A helical minibinder for a Mycenaceae HhH-GPD domain-containing protein

Target sequence: MPPRKKQKTATAASTASNPSPDFPSASLLTLALTHHPYALSLRSKEHTKTPDALTDLDAWLTTTLSAKIASAQPITKPDMTSLMKWKLARGKSRPTLLGLVASNAEALVMRSTSAALQTVRAATDIDGALLALPDACALRGVGAATASALLTLHPPHLLPFMSDEAAAFFVSSLGGIKYTDAFYAKFARAMRGTVVRLNADLAADAQIWDCMKLERALFALNILRKHGEEGILDADPGSSTSPSGSLKRRRDGGDE

Starting binder, 64 residues: MSKEQLEKLLQMNVNIYFEIKDELDEIIASDDSSEEEKEEAREILENQKEGIKETYEEIKALDN

Backbone model:
Amino acid sequence: MPPRKKQKTATAASTASNPSPDFPSASLLTLALTHHPYALSLRSKEHTKTPDALTDLDAWLTTTLSAKIASAQPITKPDMTSLMKWKLARGKSRPTLLGLVASNAEALVMRSTSAALQTVRAATDIDGALLALPDACALRGVGAATASALLTLHPPHLLPFMSDEAAAFFVSSLGGIKYTDAFYAKFARAMRGTVVRLNADLAADAQIWDCMKLERALFALNILRKHGEEGILDADPGSSTSPSGSLKRRRDGGDE
Amino acid sequence: MSKEQLEKLLQMNVNIYFEIKDELDEIIASDDSSEEEKEEAREILENQKEGIKETYEEIKALDN
Repeated sequence: MPPRKKQKTATAASTASNPSPDFPSASLLTLALTHHPYALSLRSKEHTKTPDALTDLDAWLTTTLSAKIASAQPITKPDMTSLMKWKLARGKSRPTLLGLVASNAEALVMRSTSAALQTVRAATDIDGALLALPDACALRGVGAATASALLTLHPPHLLPFMSDEAAAFFVSSLGGIKYTDAFYAKFARAMRGTVVRLNADLAADAQIWDCMKLERALFALNILRKHGEEGILDADPGSSTSPSGSLKRRRDGGDE
Repeated sequence: MSKEQLEKLLQMNVNIYFEIKDELDEIIASDDSSEEEKEEAREILENQKEGIKETYEEIKALDN
């Protein structure tokens, strides 16, 4: 601690603080990202009433809503309501919060989201992108976490969605999740720092990471762990759950 | 964020709190609300109040 704290060499490292030893490796995150559709299906099935609802909303979000944002089309009240349904299906059911979002006037929704997205569109770094928060948070039921679900969709995805699942990986550095704008800013900077670190280890034409992909990787890993299915990531020979495959072979009974 | 930007955010958080408070207080007080609905309403209000407090504290820290 003291050598890292207040020492010139420690402060000369311009990246975010070194990740905890428990933070997922780059190779584990890559595998988790490729399994995001499966992890999402596990969460979708937890909602037994409509088992495909979340996967359908996610498909709509990543195609239709993303295309509207990329082409600067207006975000309507039905768009925000569907986005909120996606967020709550992915996390926890919050019918009162959904009702608050739905209670906003159409004109206010369109003005507030347009202003926030214009700020994100003009931003070249995380600090500029975070200036979008006041406009997005002018809507009833829309705090930074909900706003981030919209804002993360704008390329190059400077802002992450703050899911509980992703935030869980930052407890050692940020403490337990708070649904406040101040906490979101800390989370967003930590996620952005992680993205920069992950890409720094890749050739320029192979730099795949952004805050949207990182959140999806962390979400997938979280869900797989909660369902006892992280082992699916070990299916690839020479799996990256450890630097050597030997740790995989020490699993009791499962190595046959 | 700058102090000016944090002050804008604080104003928005306060405005939203007062826009939603009466509706959520009615849910909390109603015999027609389930305990789960009351707990959700309390959590929404508490998160909003915590956000106001944290943003205010961040502004004060910039004055040091």

The site on this HhH-GPD domain-containing protein spans roughly target Lys92 to Leu100, Leu131 to Arg140 and Lys178 to Phe183, mixing nonpolar helical surfaces with basic loops. Binder helix 1 lies mainly along the middle stretch, and helix 2 bridges the other two. All structures and binding changes here are computational predictions, unconfirmed by measurement. Each variant mutates the template, the best binder so far.

The interaction between the target and the p.Met1Gln variant is predicted to suffer badly. Met1, in the binder's N-terminal loop, rests against target Leu133, and with glutamine the binder cannot be placed reliably. An amide may be a poor substitute at this greasy contact.

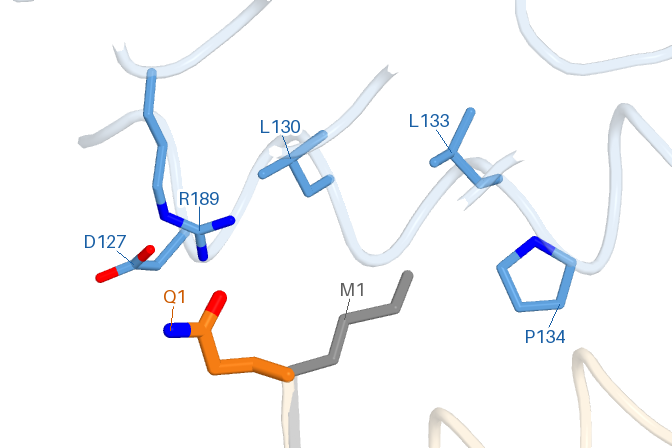
The p.Met1Gln mutation on the template's pose, with the old side chain gray, the new one orange and target residues, including Leu133 and Pro134, blue. Dashes in these pictures mark polar contacts in a single prediction; the text counts only contacts that most of the models share.

The p.Met12Ile and p.Glu43Leu changes seem to hurt predicted binding severely. In the template, Met12 on helix 1 touches target Ala138, and Glu43 on helix 2 pairs with target Arg94. No convincing complex forms, perhaps because of isoleucine's branching or the missing charge.

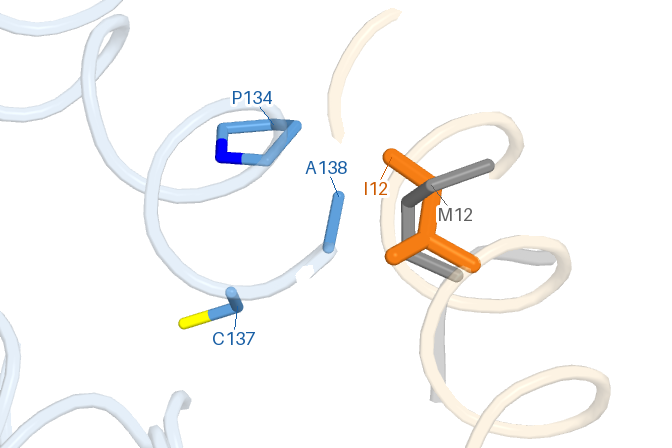
The p.Met12Ile mutation on the template's pose, beside target Pro134 and Ala138.

If we introduce p.Glu40Asp, we expect tighter binding, and this becomes the template. The shorter helix 2 acid keeps its hydrogen bonds to the backbone of target Thr96 and Leu97, and trades a bond to the threonine side chain for a salt bridge with target Arg94. It may let the helix settle closer, since binder Glu36, Glu37 and Asp40 now meet target Pro95, and Glu36 bonds to target Ser93.

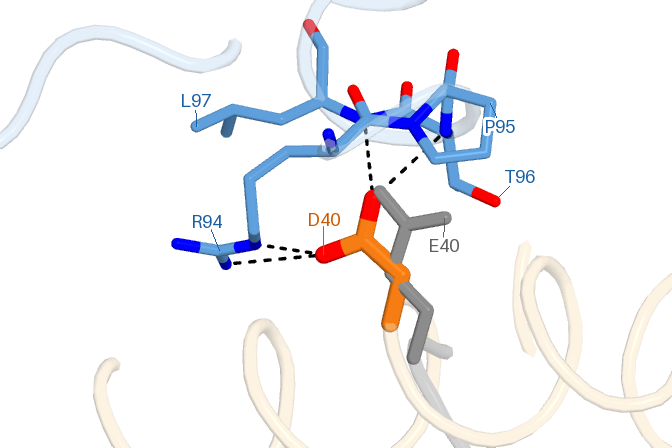
The p.Glu40Asp mutation with target Arg94, Pro95, Thr96 and Leu97.

Bearing p.Leu9Arg and p.Glu54Leu, the binder is predicted to bind far less strongly. Leu9 normally sits against target Pro134 and Asp181, while Glu54 engages target Lys178 and Thr180. Charging a packing residue and removing an acid could each explain why no dependable arrangement emerges.

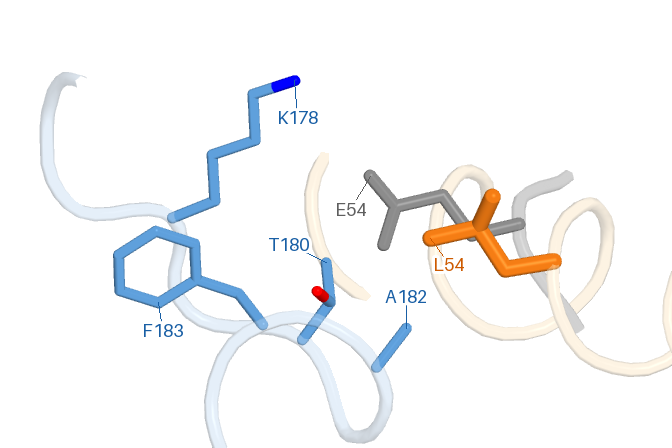
The p.Glu54Leu mutation with target Lys178, Thr180 and Ala182.

The modelled interaction suffers greatly with p.Leu9His, p.Ala41His and p.Glu43Tyr. Rings replace the leucine on target Pro134, an alanine grazing target Thr96 and the acid that now pairs with target Lys92 and Arg94. The binder's position becomes uncertain, and no single cause can be assigned.

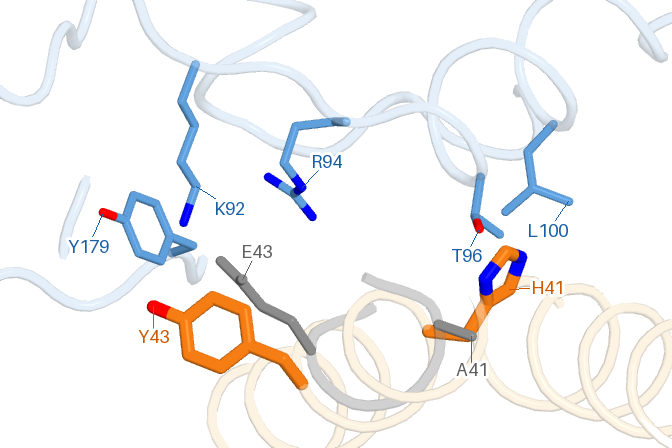
The p.Glu43Tyr and p.Ala41His mutations on the template's pose, near target Lys92, Arg94 and Thr96.

Together, p.Glu23Lys, p.Ala41Thr and p.Asn47Tyr seem to hurt computed binding sharply. Lys23 only skims the target. Thr41 gains a hydrogen bond to target Thr96, and Tyr47 gains one to target Arg94 while staying against target Tyr179. However, binder Glu36 and Glu37 lose their hold around target Ser93 and Pro95, suggesting that the new bonds come at the expense of the helix's seating.

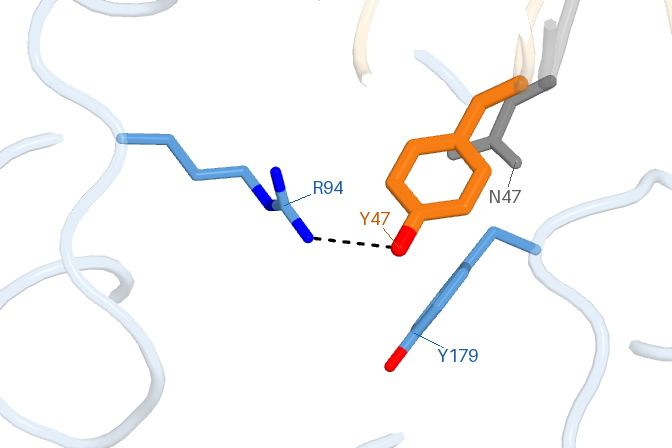
The p.Asn47Tyr mutation with target Arg94 and Tyr179.

If we introduce p.Asp40Glu and p.Asn47Trp, we expect much looser binding. This undoes the short acid's fit at target Arg94 and puts a bulky indole where asparagine meets target Tyr179. Crowding is plausible, but there is no trustworthy complex to inspect.

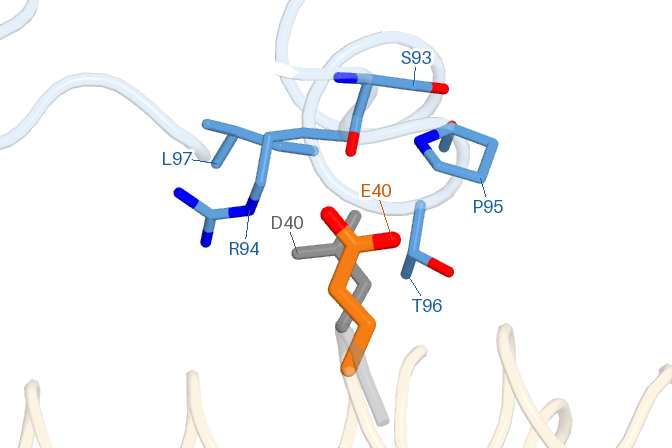
The p.Asp40Glu mutation on the template's pose, beside target Arg94 and Thr96.

With p.Asn13Phe, p.Asp40Glu and p.Asn47Phe, the binder is predicted to hold far less strongly. Phenylalanine cannot reproduce Asn13's hydrogen bond to target Asp181, and the longer acid again accompanies a ring at binder position 47. No clear binding mode survives to separate these effects.

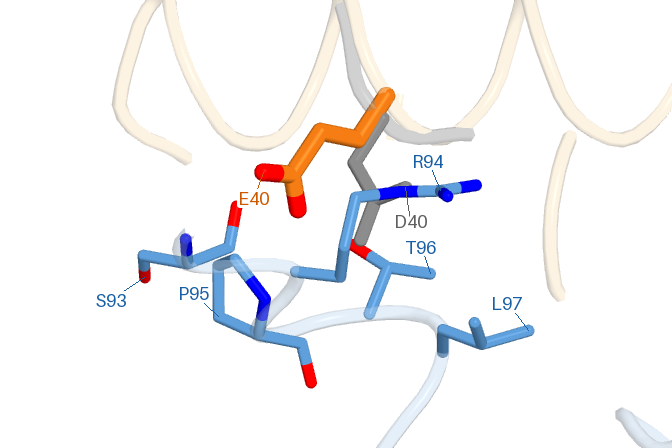
The p.Asp40Glu mutation on the template's pose, along target Ser93 to Leu97.

The computed interaction suffers with p.Asp40Glu and p.Glu50Met. Met50 keeps glutamate's contact with target Thr180 and adds target Lys178, but Glu40 loses the salt bridge to target Arg94. Binder Glu36 also lets go of target Ser93 and Pro95, and binder Glu43 of target Lys92. This largely reverses the earlier gain, making position 40 the likelier cause.

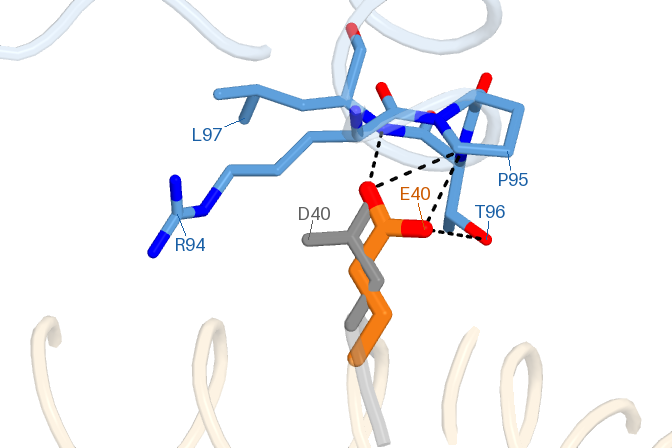
The p.Asp40Glu mutation with target Arg94, Pro95, Thr96 and Leu97.

The p.Leu9His change alone seems to hurt predicted binding badly. Without leucine against target Pro134 and Asp181, the binder finds no well-defined position. This patch probably prefers an aliphatic side chain, which also fits the earlier histidine and arginine variants.

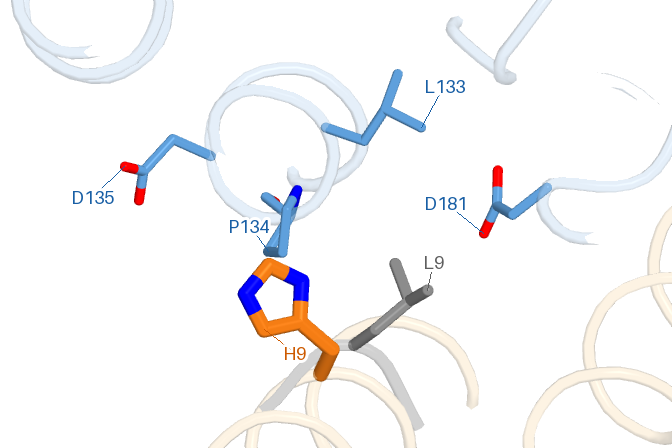
The p.Leu9His mutation on the template's pose, near target Pro134 and Asp181.

If we introduce p.Met12Gln and p.Gly51Gln, we expect tighter binding, and both enter the template. Gln12 retains the contact with target Ala138 and adds a hydrogen bond to the backbone of target Pro134. Where glycine hardly reached, Gln51 lies against target Thr180 and Asp181 and bonds to the latter's backbone. Together these amides apparently outweigh some packing lost by binder Gln5, Lys8 and Leu9.

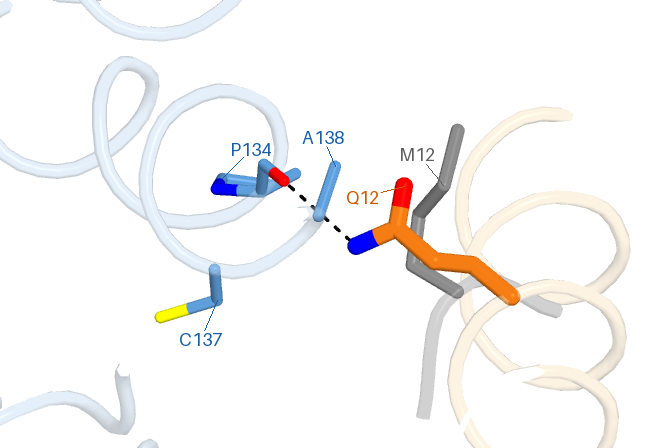
The p.Met12Gln mutation with target Pro134, Cys137 and Ala138.

Bearing p.Glu36Asp and p.Glu37Asn, the binder has about the same predicted affinity, so the template stays. The shorter side chains give up target Ser93 and Pro95, while the backbone of binder residue 37 still bonds to target Thr96. Those side-chain contacts may therefore be more a sign of good seating than a source of it.

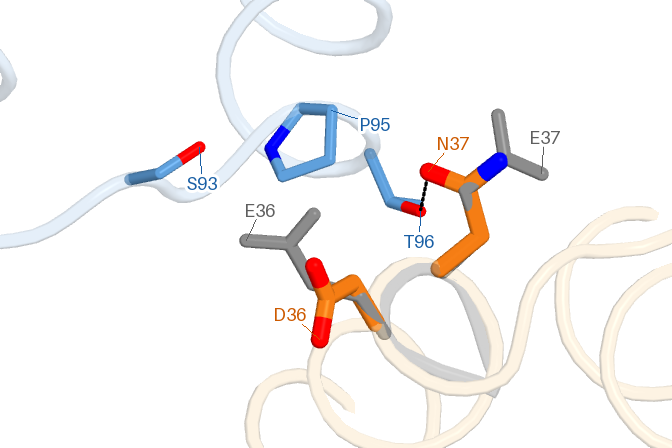
The p.Glu36Asp and p.Glu37Asn mutations with target Ser93, Pro95 and Thr96.

The modelled interaction suffers heavily with p.Met1Leu and p.Glu50Arg. Met1 by now only brushes target Leu131 and Pro134, while Glu50 rests on target Thr180. Arginine might be repelled by nearby target Lys178, but the complex is too uncertain to tell.

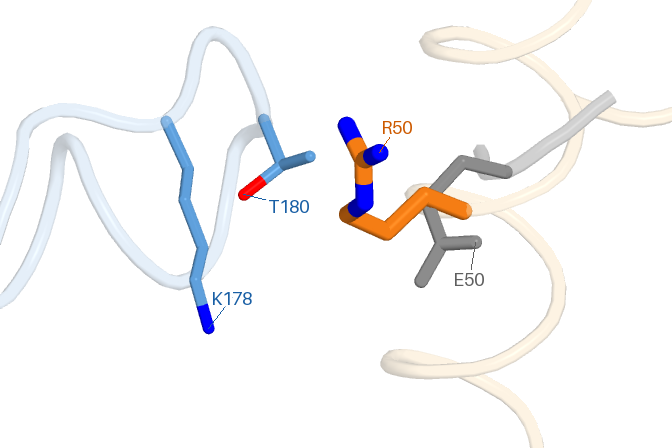
The p.Glu50Arg mutation with target Lys178 and Thr180.

Combining p.Gln12Tyr, p.Leu24Val and p.Glu37Leu seems to hurt predicted binding greatly. It removes the amide bonded to target Pro134, shortens the side chain on target Leu100 and replaces the acid against target Pro95. Any of these might account for the lack of a credible complex.

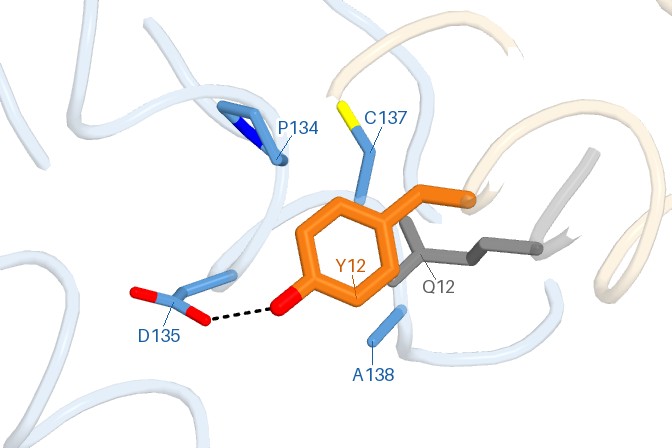
The p.Gln12Tyr mutation with target Pro134 and Ala138.

If we introduce p.Asn13Ser, p.Ile16Leu and p.Asp22Pro, we expect tighter binding, and all three are carried forward. Leu16 leans on target Arg140, whereas isoleucine touched target Ala138. Binder positions 13 and 22 make no lasting contact in either the template or the variant. On helix 2, Glu50 and Glu54 gain salt bridges to target Lys178, though Glu54 loses a bond to the backbone of target Ala182. The contacts do not explain why proline, usually disruptive in a helix, is tolerated.

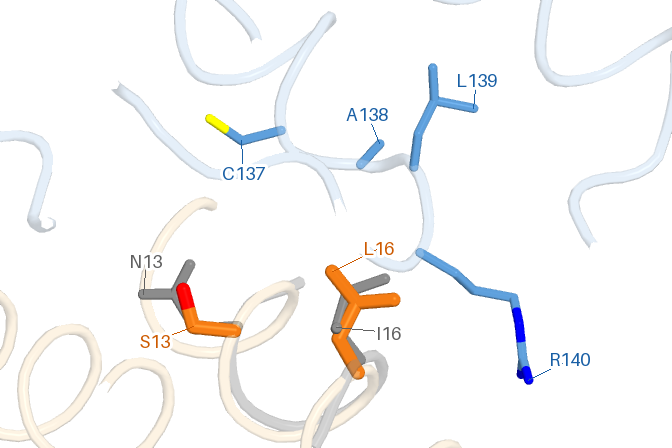
The p.Ile16Leu and p.Asn13Ser mutations with target Ala138 and Arg140.

Carrying p.Glu23Asp, p.Arg42Lys and p.Gln51Glu, the binder is predicted to bind much less strongly. Asp23 loses glutamate's salt bridge to target Arg140, and binder position 42 stays off the interface. Glu51 keeps glutamine's contacts but brings a negative charge close to target Asp181. Lost attraction and added repulsion probably both contribute.

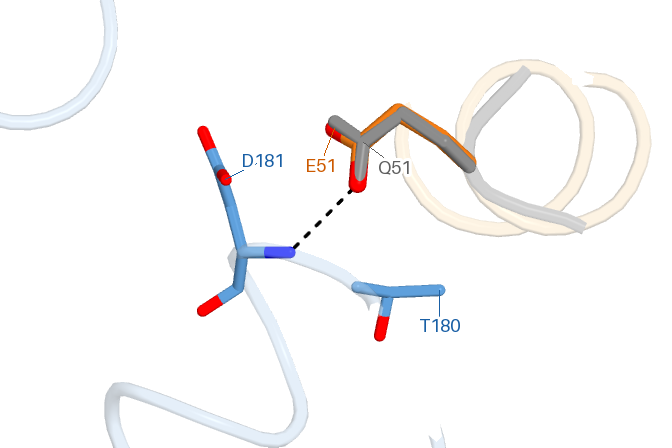
The p.Gln51Glu mutation with target Thr180 and Asp181.

The computed interaction suffers severely with p.Gln5Glu, p.Glu43Ile and p.Glu54Lys. Gln5 scarcely reaches target Leu131, but Glu43 pairs with target Lys92 and Arg94, and Glu54 with target Lys178. Removing one charge and reversing the other likely explains why the binder no longer docks convincingly.

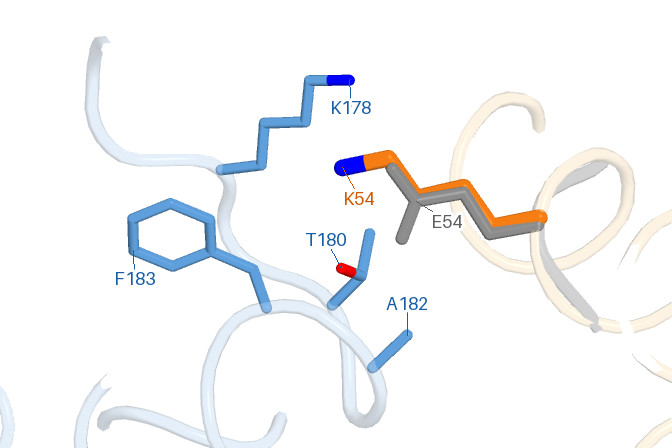
The p.Glu54Lys mutation on the template's pose, near target Lys178 and Thr180.

The p.Glu50Asp, p.Glu54Asp and p.Glu58Leu changes seem to help predicted binding, and they are kept. Asp50 loses the salt bridge to target Lys178 and nearly withdraws. Asp54 keeps its bonds to target Lys178 and Thr180 and now touches target Ala182, as does Leu58, where glutamate only grazed it. Snugger packing around that alanine may be responsible, though no mutation is tested alone.

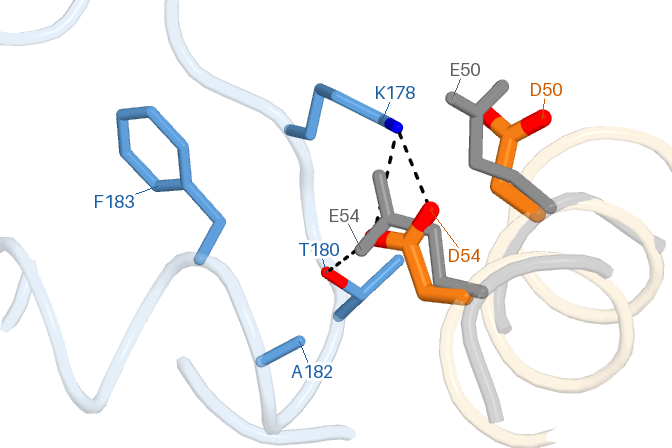
The p.Glu54Asp and p.Glu50Asp mutations with target Lys178, Thr180 and Ala182.

This last variant is the best overall, with a confidently modelled interface and predicted binding far better than at the start: MSKEQLEKLLQQSVNLYFEIKPELDEIIASDDSSEEEKEDAREILENQKDQIKDTYELIKALDN

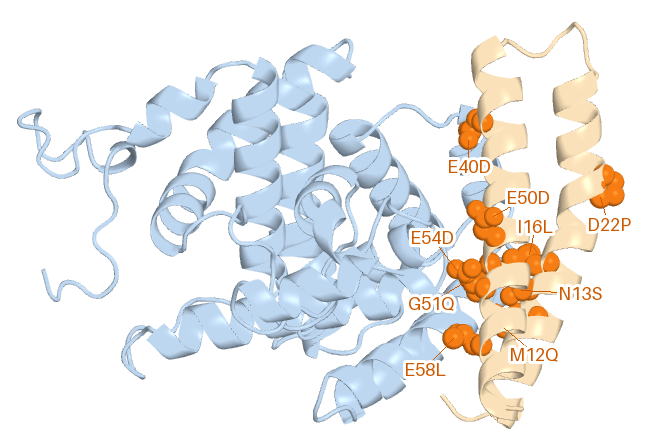
The final complex, with the target pale blue, the binder pale orange and side chains that differ from the start as orange spheres.

The predictions favor acids facing the target's basic loops: binder Glu19 and Glu23 at target Arg140, binder Glu43 at target Lys92 and Arg94, and binder Asp54 at target Lys178. Length matters most clearly at binder position 40, where aspartate reaches both target Arg94 and the backbone of Thr96 and Leu97. Neutral amides at binder positions 12 and 51, favored as a pair, bond to the target backbone.

They also favor nonpolar packing, with binder Met1 and Leu9 on target Pro134, binder Leu16 and Ile20 along target Arg140, binder Leu24 and Ile44 on target Leu100, and binder Leu58 on target Ala182. The clearest things to avoid in the binder are glutamine at 1, histidine at 9 and the longer acid at 40. Combined mutations argue more tentatively against aromatic rings at 47, an acid at 51 beside target Asp181, and losing the negative charge at 43 or 54.